The starting design is a 63-residue minibinder that lays three helices against a DUF3126 domain-containing protein from a Rhodobiaceae bacterium.

Target: MKNDEVLSIQRYLRMVFENDSINLRKKDSESNMVNFFVSEENFGEISKDIDPDELDISYSLNVPLKKSLKDTDSLENTLRKIFENSKIILSERGSIEDSKEVTISKTDGDDEFIGVVFEDDNDSCTFSMPILDFDL

Starting binder: MIRRKFEKLLLEELLKYNGEVTDDVIFSLLREVLYRTGDLGVSKREQERIAMVVKKQYQKEQQ

A model of the two together, with the target as the first chain:
């Protein structure tokens, strides 16, 4: 990923989570993945998804969690601690049972959908957030 | 790459949908798209990523 891409994504994430401690660290200049840090701790990674036929570029933030999806309050508190953001909310997704919706509470409008936490197995799940061209 | 194909097809279906677009609607239409194309091997994780991307795209289109 190019430095300009990494900086744009970092700026976007800092804005969404209201957290200037978010920083992205490249493994090398040719990787389509960067490490996702909050302060000095690595919580996950961002991957670039390239479609050469469409020239459409998107990114995914993935933060693995060693928590059961069934413990919603513990999971919500874990995300709030990781991101240092008390406005993160987990919600049920109608009849869907293997994931939870993640939103950011807004003071002047509706909550903002940012992603989901989906179940990997009984004792682990992953927070996954799409980052699209129009976000940057 | 296969994910991008389904993102486009699902978004097209959502833009034609009459009514409130909920996550249940999104997954119902995604299952129809997958059935119509006959594609096998799209994992639950990949289906979730398609749904998330399209939900965000759809919400942007409604603004």
């Amino acid at each position: 990923m190019k430095n300009d891409e990494v900086l744009s994504i970092q700026r976007y994430l800092r804005m969404v989570f209201e957290n200037d401690s978010i920083n992205l660290r490249k493994k090398d200049s040719e990787s389509n993945m960067v490490n996702f840090f909050v302060s000095e701790e690595n919580f996950g990674e961002i991957s670039k998804d390239i479609d050469p036929d469409e020239l459409d570029i998107s990114y995914s933030l993935n933060v693995p969690l060693k928590k059961s999806l069934k413990d919603t309050d513990s999971l919500e508190n874990t995300l709030r601690k990781i991101f240092e953001n008390s406005k993160i909310i987990l919600s049920e997704r109608g009849s869907i049972e293997d994931s939870k919706e993640v939103t950011i509470s807004k003071t002047d409008g509706d909550d903002e959908f940012i992603g989901v936490v989906f179940e990997d197995d009984n004792d682990s799940c992953t927070f996954s957030m799409p980052i699209l061209d129009f976000d940057l | 790459m296969i994910r991008r194909k389904f993102e486009k097809l699902l978004l097209e279906e959502l833009l034609k949908y009459n009514g409130e677009v909920t996550d249940d609607v999104i997954f119902s239409l995604l299952r129809e798209v997958l059935y119509r194309t006959g594609d096998l091997g799209v994992s639950k994780r990949e289906q979730e990523r398609i749904a998330m991307v399209v939900k965000k795209q759809y919400q942007k289109e409604q603004q």

Helix 1 faces an acidic target loop running from D49 to D56, and helix 2 meets the target loop around R93, S95 and I96. Helix 3 crosses the target's strands at F113, V116 and F118 to reach L132, F134 and D135. All structures and binding changes here are a computer model's predictions, not measurements.

What does I2S + R4K + R49T + K60H do to the starting design? Predicted affinity is higher. In helix 1, K4 gives up the arginine's salt bridge to target D56, but lies against D51 and D56 and hydrogen bonds to S58. The binder's S2 and T49 make no lasting contact, and H60 rests on target F134 as the lysine did. Position 4 changes most visibly, though the gain belongs to the whole set. This variant becomes the parent sequence.

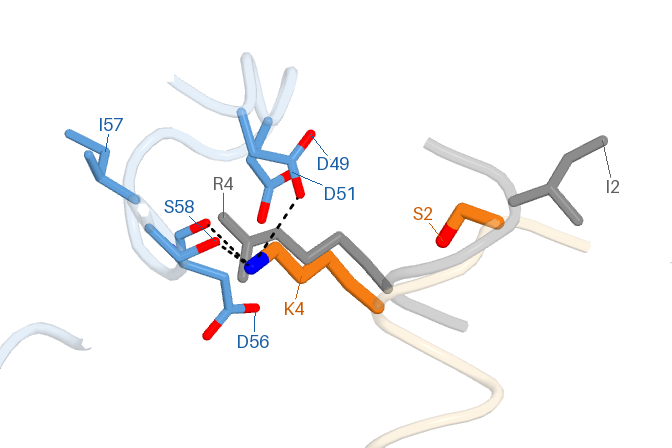
R4K and I2S near target D51, D56 and S58, with old side chains in gray, new ones in orange and target residues in blue. Here and below, any dashes link polar atoms that lie close in one sampled model; the text follows the consensus of the predictions, so the two can differ.

How does R3Q + K8A + D24G + E48R compare? Predicted affinity is much lower. Q3 loses the salt bridge to target D49, and G24 has no side chain to hydrogen bond with target S95. R48 trades a bridge with target R93 for one with D98, while position 8 has no stable contact either way. Losing polar links on two helices probably outweighs anything the new bridge offers.

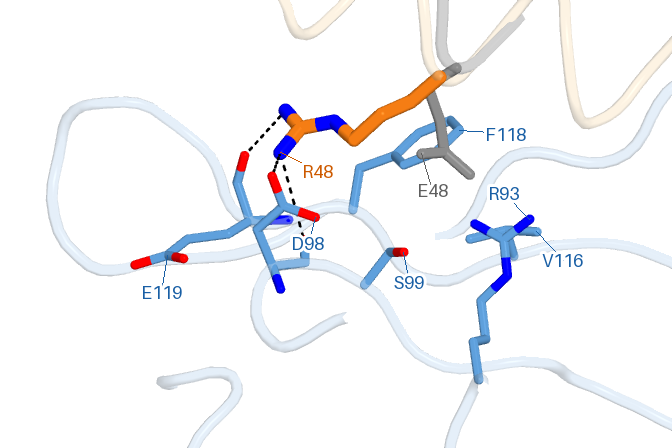
E48R among target R93, D98 and F118.

What about F6L + D23N + E48H + Q57R? Predicted affinity rises. The binder's N23 and H48 both give up bridges to target R93, but they also remove negative charges from beside target E101 and D98. N23 now hydrogen bonds to E101, and H48 to D98 and S99 while leaning on F118. R57, replacing a glutamine that only grazed the target, lies on L132 and pairs with D133. L6 stays out of contact. A better charge match is a plausible explanation, and all four mutations join the parent sequence.

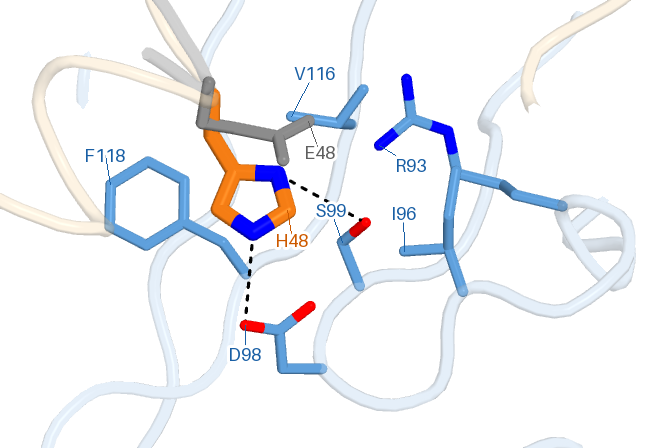
E48H beside target R93, D98, S99 and F118.

Does K5R + F27Y + K44R + V53K change anything? Predicted affinity is about the same. Y27 adds a hydrogen bond to target R93, R44 pairs with target D98, and K53 leaves target L132 for D49 and S58. R5 makes no steady contact, and the binder's H48 loses its bond to target S99. The new polar contacts may merely offset what is lost, and the parent sequence stays.

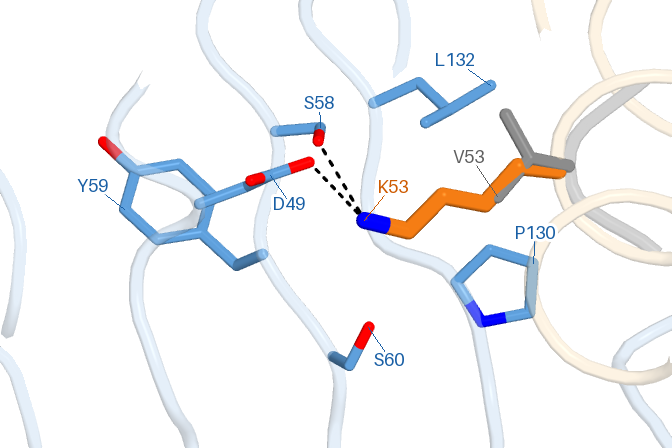
V53K with target D49, S58 and L132.

Where does R3E + N23M + V53A + R57H land? Far below the parent sequence in predicted affinity. E3 puts a negative charge beside target D49, where arginine made a salt bridge, and H57 loses the bridge to target D133. M23 cannot keep the hydrogen bond to target E101, and the small A53 hardly reaches target L132. Each change weakens a contact, so the blame is hard to divide.

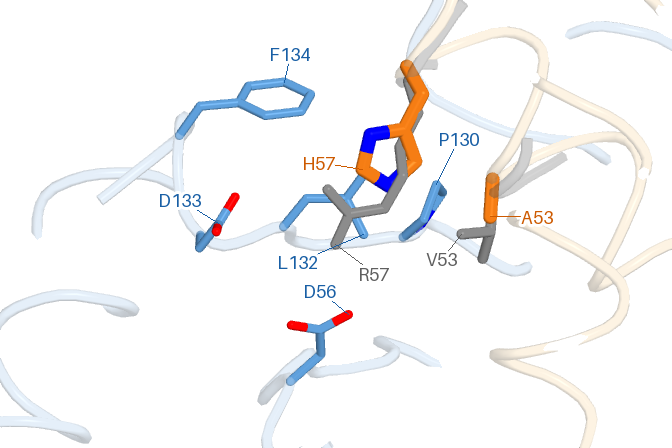
R57H and V53A near target L132, D133 and F134.

How does S2A + K4H + R45L + R57Q fare? Predicted affinity drops. In the current parent sequence, S2 hydrogen bonds to target D51, which alanine cannot do. H4 bonds to target D49 but lets go of D56 and S58. L45 and Q57 forfeit the bridges to target D120 and D133. Removing positive charge from such an acidic interface is a likely cost.

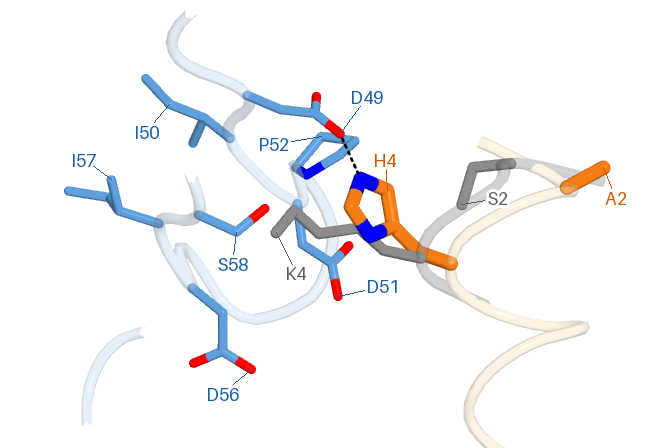
K4H and S2A by target D49, D51, D56 and S58.

What happens with K4Y + H48Y + M52Q + R57W? Predicted affinity falls sharply. Y4 loses the lysine's hydrogen bonds to target D56 and S58. Y48 spreads over more of the target but stops bonding to S99, and W57 covers target L132 and F134 without pairing with D133. Q52 adds a bond to target S128. Aromatic bulk seems a poor substitute for these polar contacts.

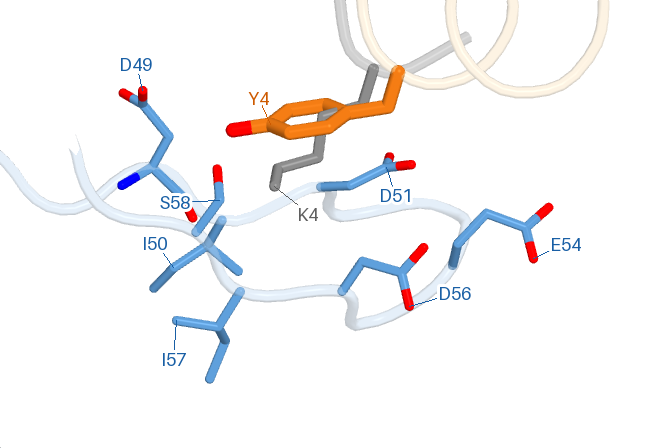
K4Y beside target D49, D51, D56 and S58.

And N23D + D39N + M52A + R57K? Predicted affinity holds level. D23 regains the bridge to target R93 along with the like-charge neighbor E101, and N39 lies away from the interface. A52 still touches target V116 and P130. K57 stays on target L132 and switches its bridge from D133 to D56. This suggests that position 52 can shrink and that either basic residue can serve at 57. The parent sequence is kept.

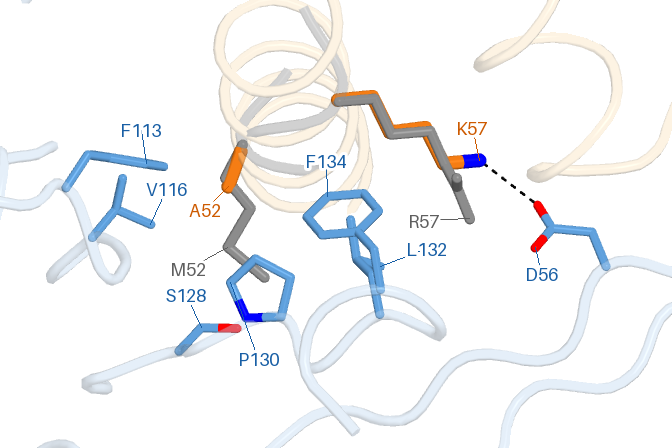
M52A and R57K with target D56, V116, P130 and L132.

What is the effect of R3H + K8E + V53A + K56Q? Predicted affinity is far lower, and the model finds no reliable placement for the binder, so only the old contacts offer clues. In the parent sequence, R3 and K8 pair with target D49 and E54, and V53 touches target L132. K56 lies among target F113, P130, L132 and F134, bonding to Y12, the P130 backbone and D135. Disturbing these together may leave too little to hold the binder in place.

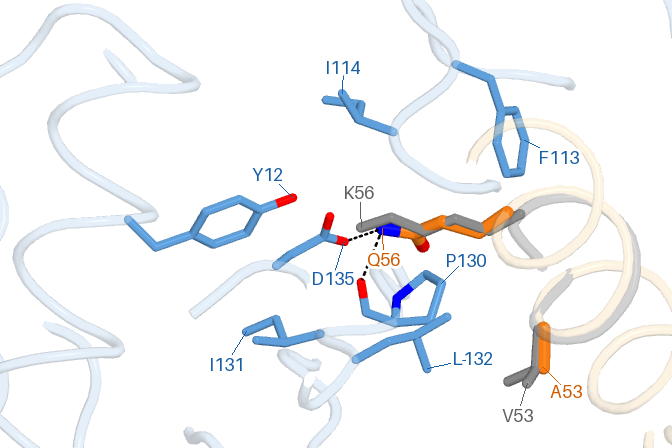
K56Q and V53A near target Y12, P130, L132 and D135.

How does R3Y + K5L + F27M + R45M perform? Predicted affinity goes down. M27 and M45 preserve contact with target I96 and F118, and position 5 had little contact to lose. The clearest losses are the salt bridges from the binder's R3 to target D49 and from R45 to target D120, which points again to charge.

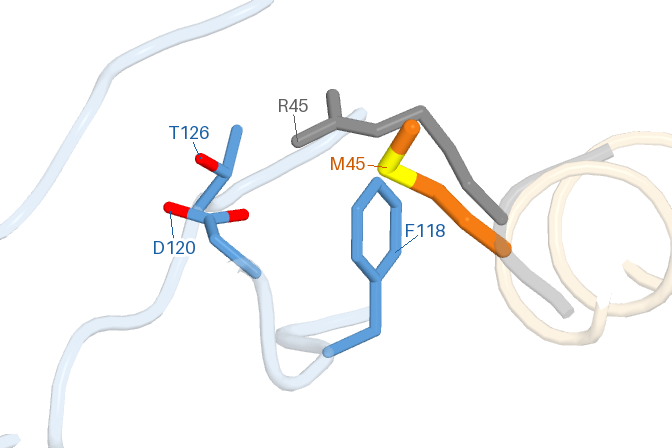
R45M next to target F118 and D120.

What comes of K5L + K8E + D24N + R57P? A steep fall in predicted affinity, with no trustworthy bound structure. The binder's E8 would set a negative charge against target E54, and N24 alters the side chain that bonds to target S95. P57 removes the partner of target D133 and may distort helix 3, since proline lacks the backbone hydrogen a helix needs. These remain guesses.

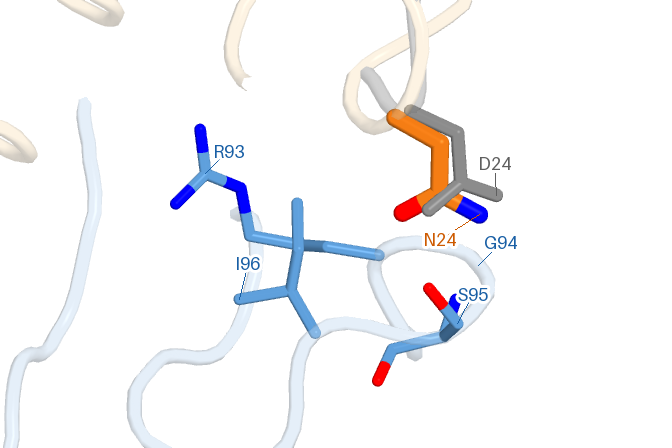
D24N near target R93, S95 and I96, with the variant overlaid on the parent sequence's pose.

Where does S2K + D24T + H48Y + K55D leave the binder? Its predicted affinity is much lower. K2 loses the hydrogen bond to target D51. T24 keeps a bond to target S95 but not the one to its backbone, and Y48 drops the bond to target S99. D55 finds target R93, but abandons the lysine's bridge to E101 and its contact with F113. One new bridge apparently cannot cover these losses.

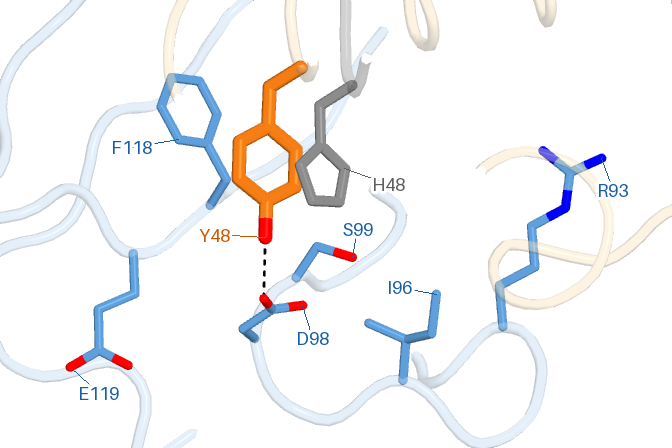
H48Y among target D98, S99 and F118.

What does K44R + V53I + K55N + K56F bring? Predicted affinity declines steeply. F56 still sits against target F113, P130 and L132, but makes none of the lysine's polar bonds. N55 loses target E101, I53 slips off target L132, and the binder's R57 parts from target D133. R44 gains a bridge to target D98. The lysines probably suit this patch because each combines a greasy stem with a charged tip.

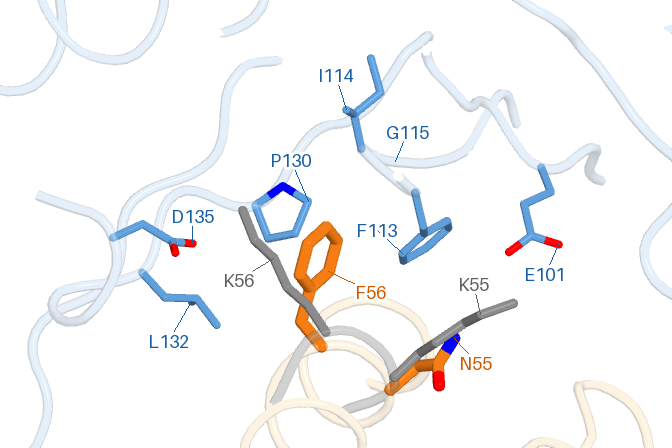
K56F and K55N with target E101, F113, P130 and D135.

How about S2I + K8R + R45L + K55M? Predicted affinity is far lower. R8 maintains the bridge to target E54, while I2 loses the bond to target D51. L45 and M55 still touch target F118 and F113, yet neither can pair with the neighboring acid, D120 or E101. Hydrophobic contact alone appears insufficient here.

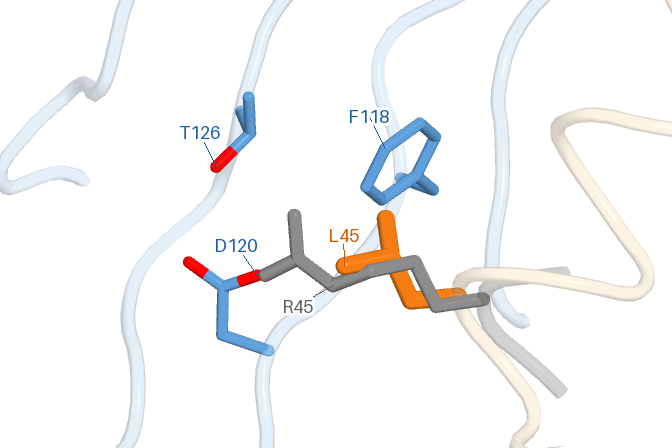
R45L beside target F118 and D120.

What follows from K44H + R45Y + H48N + H60L? A large loss of predicted affinity. Y45 stays on target F118 without the bridge to D120, and the binder's R57 loses its bridge to target D133. N48 hydrogen bonds to target R93, D98 and S99, L60 stays on target F134, and position 44 remains marginal. The missing bridges are the likeliest cause.

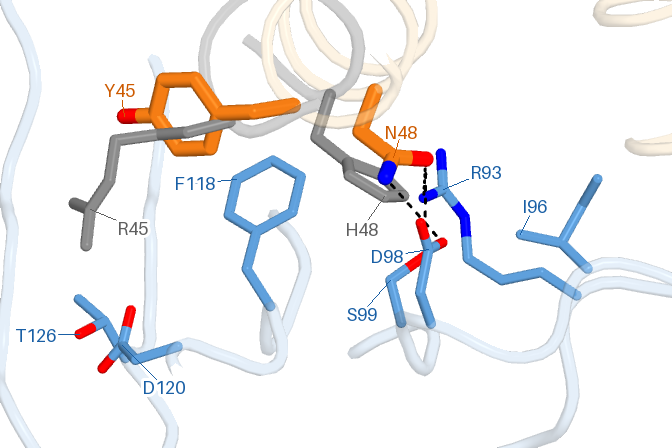
H48N and R45Y near target R93, D98, F118 and D120.

Does S2R + K5Y + F27D + H60K shift the prediction? Yes, toward lower affinity. R2 loses the hydrogen bond to target D51. D27 still touches target I96, though a carboxylate is a poor partner for a hydrophobic side chain, which may contribute. Y5 has no settled contact, and K60 rests on target F134 as the histidine did.

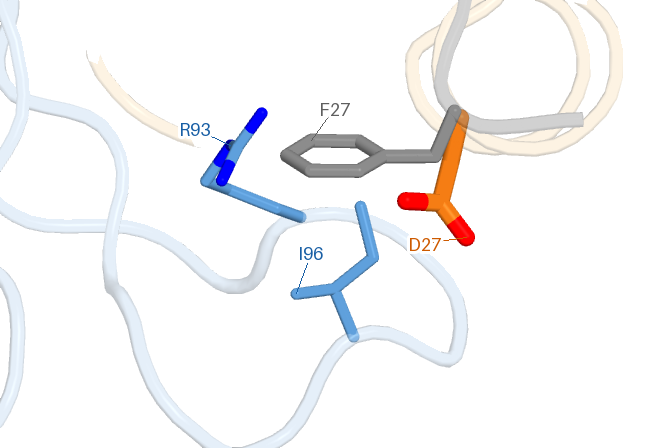
F27D beside target R93 and I96.

How does N23D + R45K + H48N + Q59L turn out? Predicted affinity is essentially unchanged. D23 pairs with target R93, N48 bonds to target R93, D98 and S99, and L59 settles on target F113. K45 stays on target F118 without bridging to D120, so positive charge there may matter more than that particular bridge, unless the other mutations compensate. The parent sequence stands.

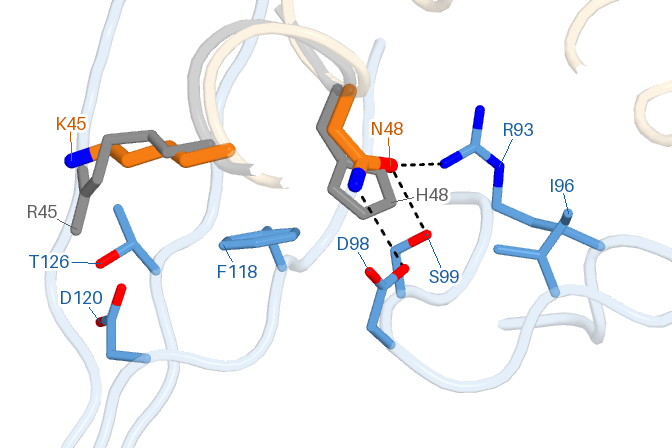
H48N and R45K with target R93, D98, S99, F118 and D120.

The best design overall carries I2S + R4K + F6L + D23N + E48H + R49T + Q57R + K60H. It has higher predicted affinity than the start, and the model is confident in its interface.

Final binder: MSRKKLEKLLLEELLKYNGEVTNDVIFSLLREVLYRTGDLGVSKREQHTIAMVVKKRYQHEQQ

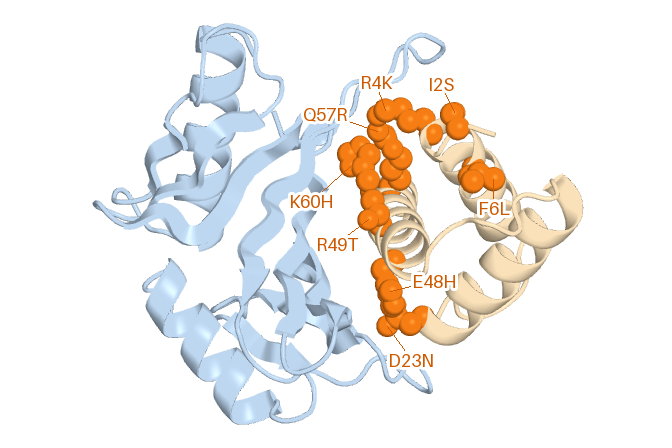
The final complex, with the target in pale blue, the binder in pale orange and side chains that differ from the start as orange spheres.

Because mutations came in groups, the lessons for individual positions are inferences. The predictions favor a binder that meets the target's acids with long, positively charged side chains. On helix 1, that means R3 at target D49, K4 along the acidic loop and a basic residue at 8 facing E54, with S2 bonding to D51. On helix 3, it means K55 at target E101, K56 at Y12 and D135, and arginine or lysine at 45 and 57, with their stems against the target's hydrophobic residues.

Between these regions, the predictions favor D24 bonding to target S95, an aromatic residue at 27 on I96, and histidine or asparagine at 48 reaching D98 and S99. Position 23 accepts asparagine or aspartate, and 52 and 53 show some latitude. The changes to avoid are acids facing target acids, bulky replacements at 4 and 48, proline in helix 3, and trading a basic side chain's charge for hydrophobic contact alone.